How can a small helical protein hold on to a surface that mixes greasy side chains with acidic ones and exposed backbone? Covering the nonpolar groups pays, but any polar group stripped of water along the way needs a new partner. That is the problem posed by this site on translation initiation factor IF-1 from Anaplasmataceae.

Target sequence: MVTKEGIIEAEGIVIKLLRDATFMVRLNDNYEIIAHASGKIRKSKIRILMHDRVLVEISTYGINKGEVGKGRIIRRLKVTDA

Starting minibinder, 87 residues: GKPVISKKNKRELLKFFSQIEKVIDAAERAFKQGASKEERIIAKKNIEQFYRLAKALASKYVKTDKEIDRKFKRLERKYYKFKKRNQ

Two binder helices face the site, which includes the target's strand residues I8, E9 and Y31, loop residues E5 and D29, and helical I63. All structures and binding outcomes here come from computer prediction, not from measurement. Each step makes substitutions in the parent sequence, meaning the best design so far.

## Step 1: Isoleucine at 12

What happens when the first helix takes E12I?

Prediction: The variant is a poorer predicted binder and is dropped. Binder E12 lies against target E5 and hydrogen bonds to the backbone of G6. Isoleucine touches target G6 and I7 but cannot form that bond, which may explain the loss.

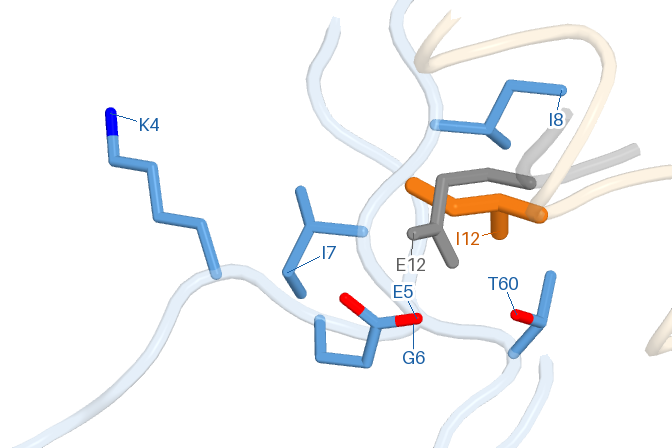
E12I, with the old side chain in gray, the new one in orange and target residues, including E5, G6 and I7, in blue. Dashes in these pictures mark polar contacts in a single prediction; the discussion ignores those that don't recur across predictions.

## Step 2: Arginine at 8

Does K8R, one basic residue for another in the first helix, matter?

Prediction: It outperforms the parent sequence in silico and is carried forward. The lysine has no steady target contact and the arginine only grazes target K4, so the contacts do not explain the gain.

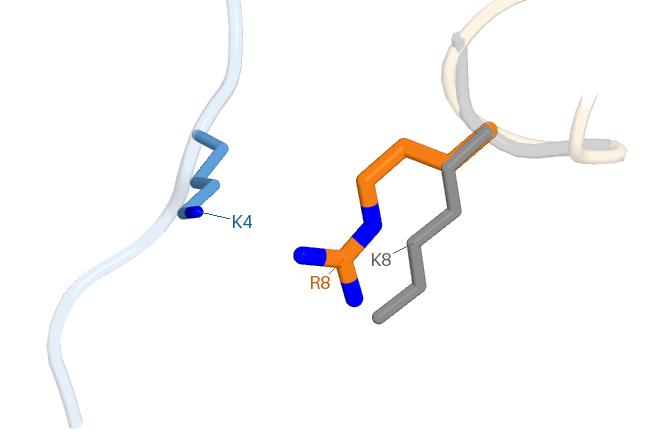
K8R beside target K4.

## Step 3: Two polar side chains

How does the second helix respond to L53K+S59H?

Prediction: This design is expected to be a much weaker binder and is discarded. Binder L53 rests on target Y31 and V68, and S59 hydrogen bonds to target N28. Afterward the binder sits differently, with lysine against target M1 and Y31 and histidine without a steady partner. Either a charge on a nonpolar patch or the missing bond could be responsible.

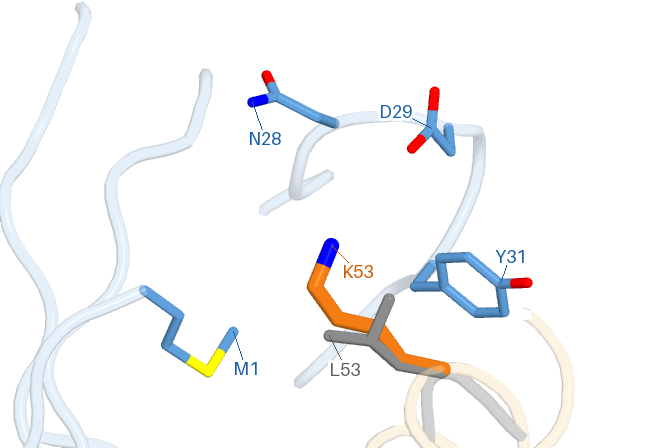
L53K near target M1 and Y31, with the old binder laid onto the new pose.

## Step 4: Lysine at 49

What does Q49K do in the second helix?

Prediction: Computed binding is about the same, and Q49 stays. The glutamine only brushes target Y31, while lysine hydrogen bonds to the backbone of target G66. An exposed bond may gain little over bonding to water.

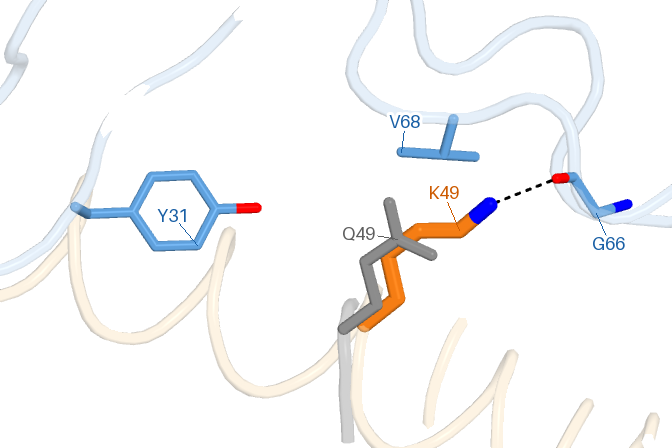
Q49K with target Y31, G66 and V68.

## Step 5: One in each helix

What follows from I20E+A56T?

Prediction: The pair underperforms badly in silico and is rejected. Binder I20 just reaches target I63, whereas glutamate finds no steady contact. Threonine extends the contact of A56 with target Y31 to L27 and N28. Crowding there, or a charge replacing nonpolar I20, could be the cost.

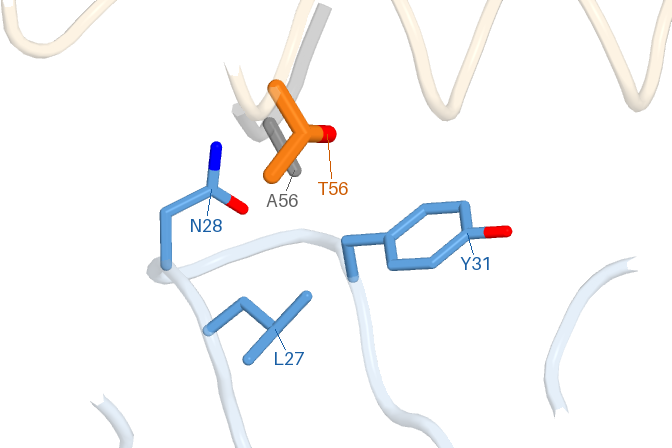
A56T with target L27, N28 and Y31.

## Step 6: A ring and a charge

How does the second helix fare with F50A+K60E?

Prediction: The result is a better predicted binder and becomes the parent sequence. Binder F50 covers target I63, G66 and V68; alanine keeps only I63. Binder K60 hydrogen bonds to the backbone of target E11 and L27; glutamate bonds to N28 instead. Meanwhile, binder E12 and L13 reach target I8, and V23 reaches N64. The first helix may be settling closer, though neither substitution can be credited alone.

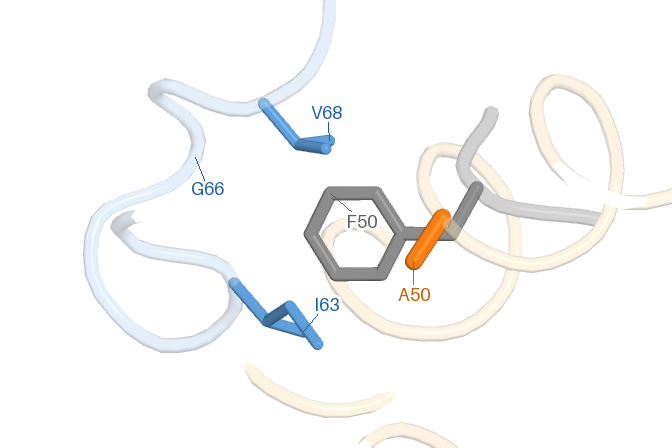
F50A with target I63, G66 and V68.

## Step 7: Methionine and tryptophan

What is the effect of E12M+L53W?

Prediction: A far weaker binder is expected, so neither is kept. Methionine stays against target E5 and I8 but gives up the glutamate's bond to G6, as isoleucine did. Tryptophan leaves the leucine's place on target Y31 and I58 for I33, V68 and G69, perhaps because it is too large to fit there.

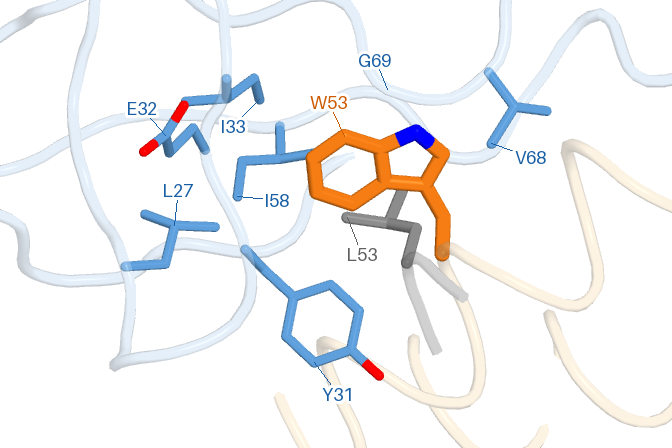
L53W among target Y31, I33, I58, V68 and G69.

## Step 8: Lysine and two leucines

What comes of K15S+L53M+L57Q?

Prediction: The design is a much poorer predicted binder and is set aside. Serine loses the salt bridge from binder K15 to target E5. Methionine meets target L27 and Y31 instead of Y31 and I58, and glutamine abandons the hold of L57 on target I8. The binder adopts another pose, plausibly because several anchors change at once.

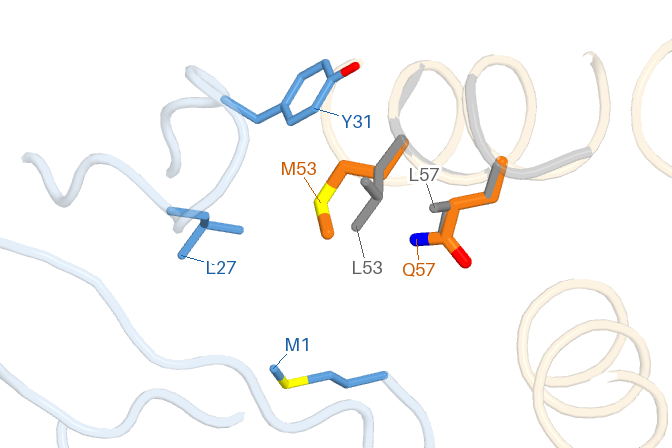
L53M+L57Q near target M1, L27 and Y31, with the old binder laid onto the new pose.

## Step 9: Arginine at 49

How does Q49R compare?

Prediction: It performs about level with the parent sequence in silico and is not adopted. Binder Q49 now touches target V68 and hydrogen bonds to its backbone. Arginine keeps both contacts and adds backbone hydrogen bonds involving target Y31 and G66. As with lysine, extra bonds bring no clear benefit.

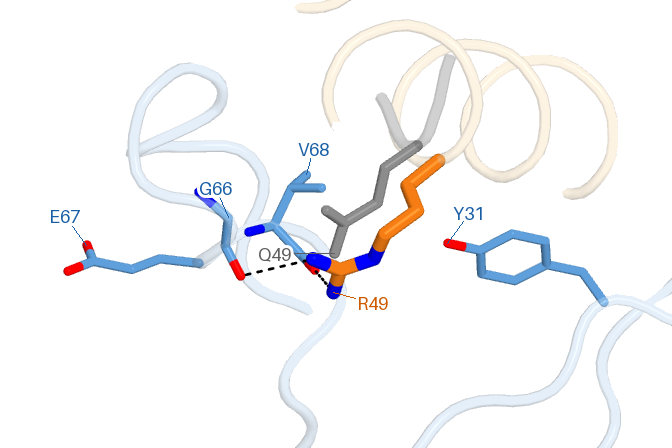
Q49R with target Y31, G66 and V68.

## Step 10: Two aromatics

What does F16Y+A50W bring?

Prediction: This variant is expected to be a weaker binder and is not kept. Binder F16 lies on target T60, I63 and V68; tyrosine touches I8 and T60. Tryptophan spreads from target I63 to G66 and E67, bonding to the E67 backbone. The first-helix contacts gained in step 6 vanish, suggesting that bulk at 50 holds that helix away, although the tyrosine may contribute.

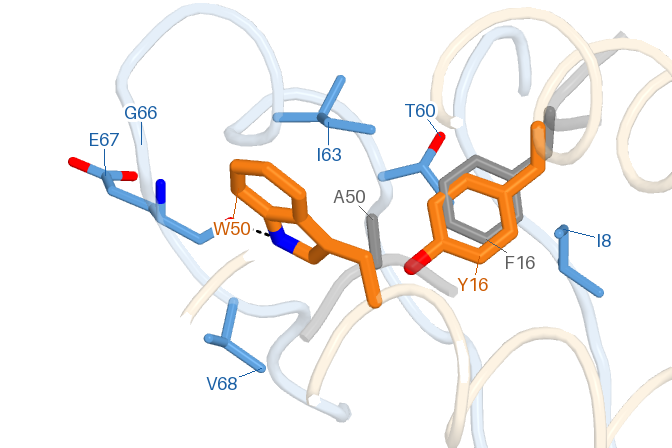
F16Y+A50W with target I8, T60, I63, G66 and E67.

## Step 11: Rings at 49 and 57

How does the second helix take Q49W+L57F?

Prediction: The pair underperforms in silico, and the parent sequence stands. Tryptophan loses the glutamine's bond to the target V68 backbone and merely skims Y31. Phenylalanine keeps the leucine's contact with target I8 and adds A10 and I58. The lost bond or a tight fit at 57 may outweigh that added surface.

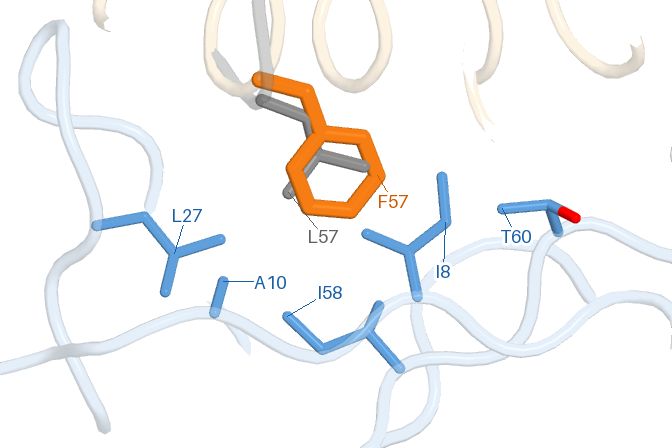
L57F with target I8, A10 and I58.

## Step 12: Tyrosine at 9

What does N9Y do in the first helix?

Prediction: It makes a poorer predicted binder, so N9 remains. The asparagine hydrogen bonds to the backbone of target E9. Tyrosine lies along target I8 and E9 without that bond, probably leaving a backbone group short of a partner.

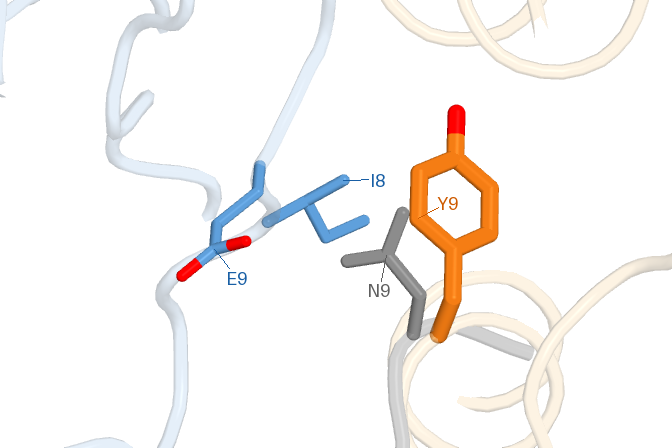
N9Y beside target I8 and E9.

## Step 13: Phenylalanine at 56

What happens with A56F on its own?

Prediction: A weaker binder is expected, and alanine stays. Like threonine, phenylalanine adds target L27 and N28 to the contact with Y31. However, binder K55 loses its contact with target D29, Q49 with V68, and V23 with N64. The larger group seems to push its neighbors out of place.

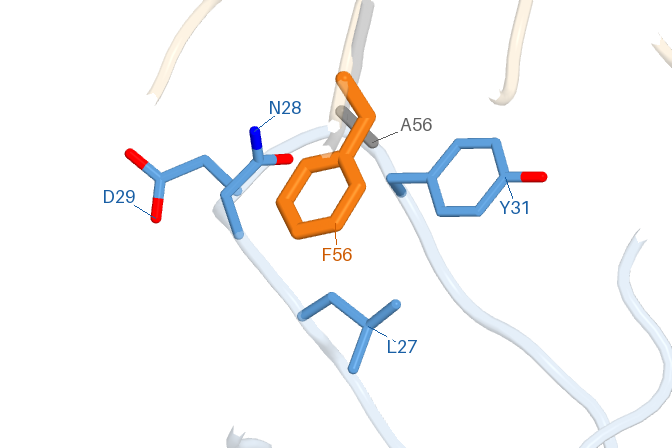
A56F with target L27, N28, D29 and Y31.

## Step 14: Positions 16 and 55

What is the result of F16W+K55N?

Prediction: The design falls far below the parent sequence in silico and is dropped. Tryptophan retains the phenylalanine's contacts with target T60, I63 and V68 and adds I8. Asparagine forfeits the salt bridge from binder K55 to target D29, and binder E60 loses its bond to N28. Weaker anchoring there is a plausible cause, but the larger ring may share the blame.

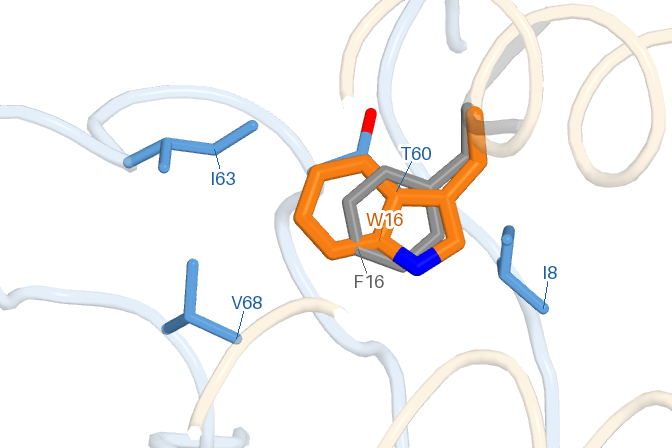
F16W with target I8, T60, I63 and V68.

## Step 15: Three charged positions

Where does E12Q+K55R+E60Y lead?

Prediction: It is expected to be a stronger binder, and all three are carried forward. Glutamine keeps the bond to the target G6 backbone and adds one to E5, replacing a like-charge pairing. Arginine preserves the salt bridge to target D29. Where glutamate bonded to target N28, tyrosine rests on A10 and N28 and bonds to the backbone of E11 and N28. Removing two negative charges may suit this acidic surface, though the individual contributions are unknown.

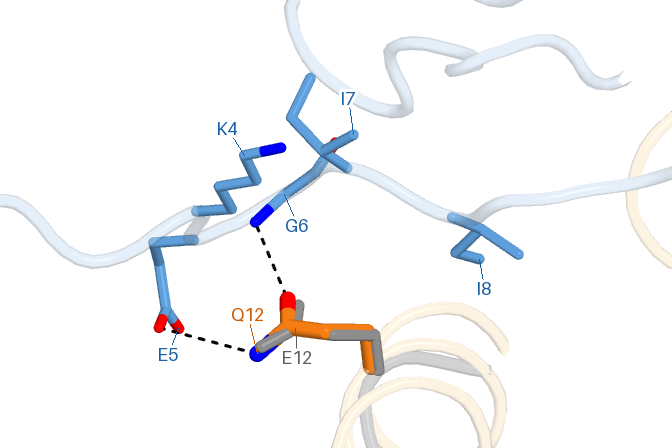
E12Q with target E5, G6 and I8.

## Step 16: Along the second helix

How does N46L+R52W+Y60Q perform?

Prediction: This is a far poorer predicted binder, and it is rejected. Leucine still touches target N64 but lacks the asparagine's bond to its backbone. Tryptophan lies on target Y31, as arginine did. Glutamine keeps only a contact with target N28, losing the tyrosine's backbone bonds. The missing hydrogen bonds are a likely cost.

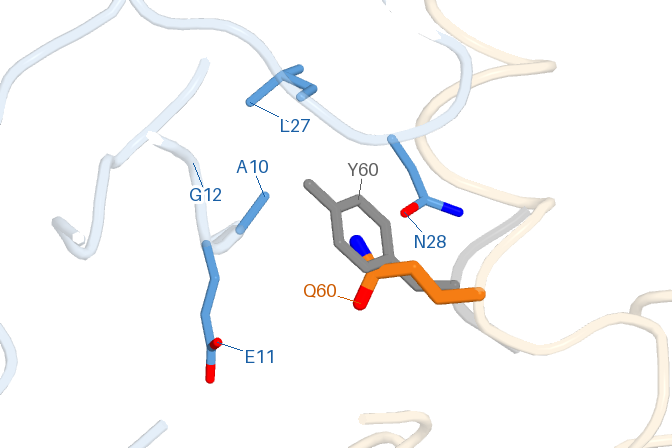
Y60Q with target A10, E11 and N28.

## Step 17: Serine at 16

What does F16S do alone?

Prediction: It underperforms by a wide margin in silico, so F16 stays. The ring sits against target I8, T60 and I63, all of which serine scarcely reaches. A small polar group probably leaves this largely nonpolar patch uncovered.

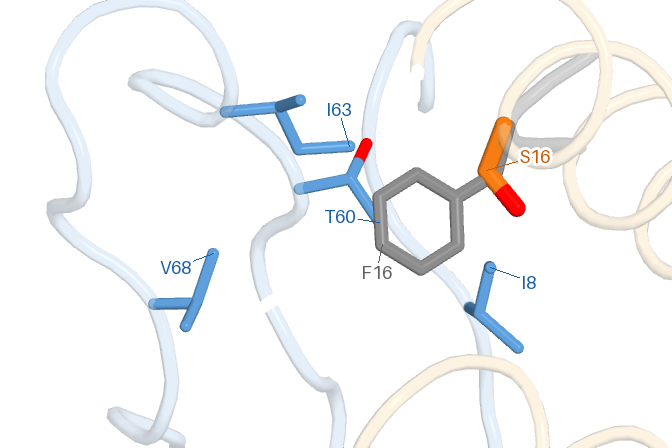
F16S with target I8, T60 and I63.

## What the predictions favor

The best design comes from step 15 and carries K8R+E12Q+F50A+K55R+K60Y relative to the start. It is expected to be a much stronger binder than the starting design, and its interface is modelled with confidence.

Final sequence: GKPVISKRNKRQLLKFFSQIEKVIDAAERAFKQGASKEERIIAKKNIEQAYRLARALASYYVKTDKEIDRKFKRLERKYYKFKKRNQ

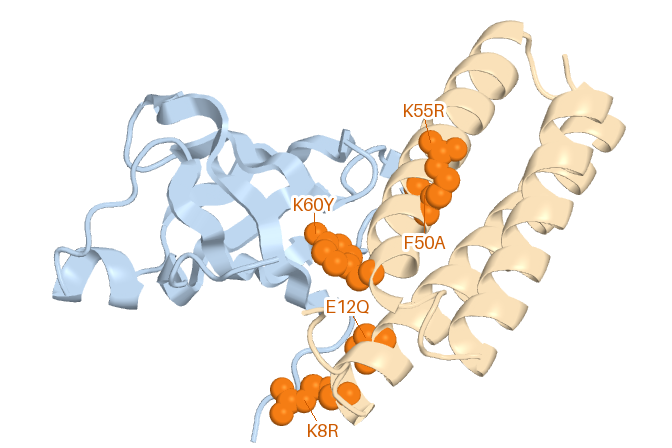
The final complex, with the target in pale blue, the binder in pale orange and side chains that differ from the start as orange spheres.

The predictions favor a closely fitted nonpolar center. Binder F16 covers target I8, T60 and I63, while L53 and L57 lie on Y31, I58, V68 and I8. Every design replacing one of these fares worse, although only F16S is tested alone. Alanine appears to suit binder positions 50 and 56, facing target I63 and Y31.

Around that center, they favor partners for the target's backbone: binder N9 for E9, Q12 for G6, N46 for N64, and Y60 for E11 and N28. Basic residues at binder positions 15 and 55 pair with target E5 and D29, and binder S59 bonds to N28, though the evidence for these, as for N46 and Y60, comes from combined substitutions. Binder position 49 accepts glutamine, lysine or arginine, and arginine at 8 is favored for no clear reason.

They argue against trading backbone hydrogen bonds for nonpolar contact, putting polar groups in the center, and adding bulk where alanine already fits.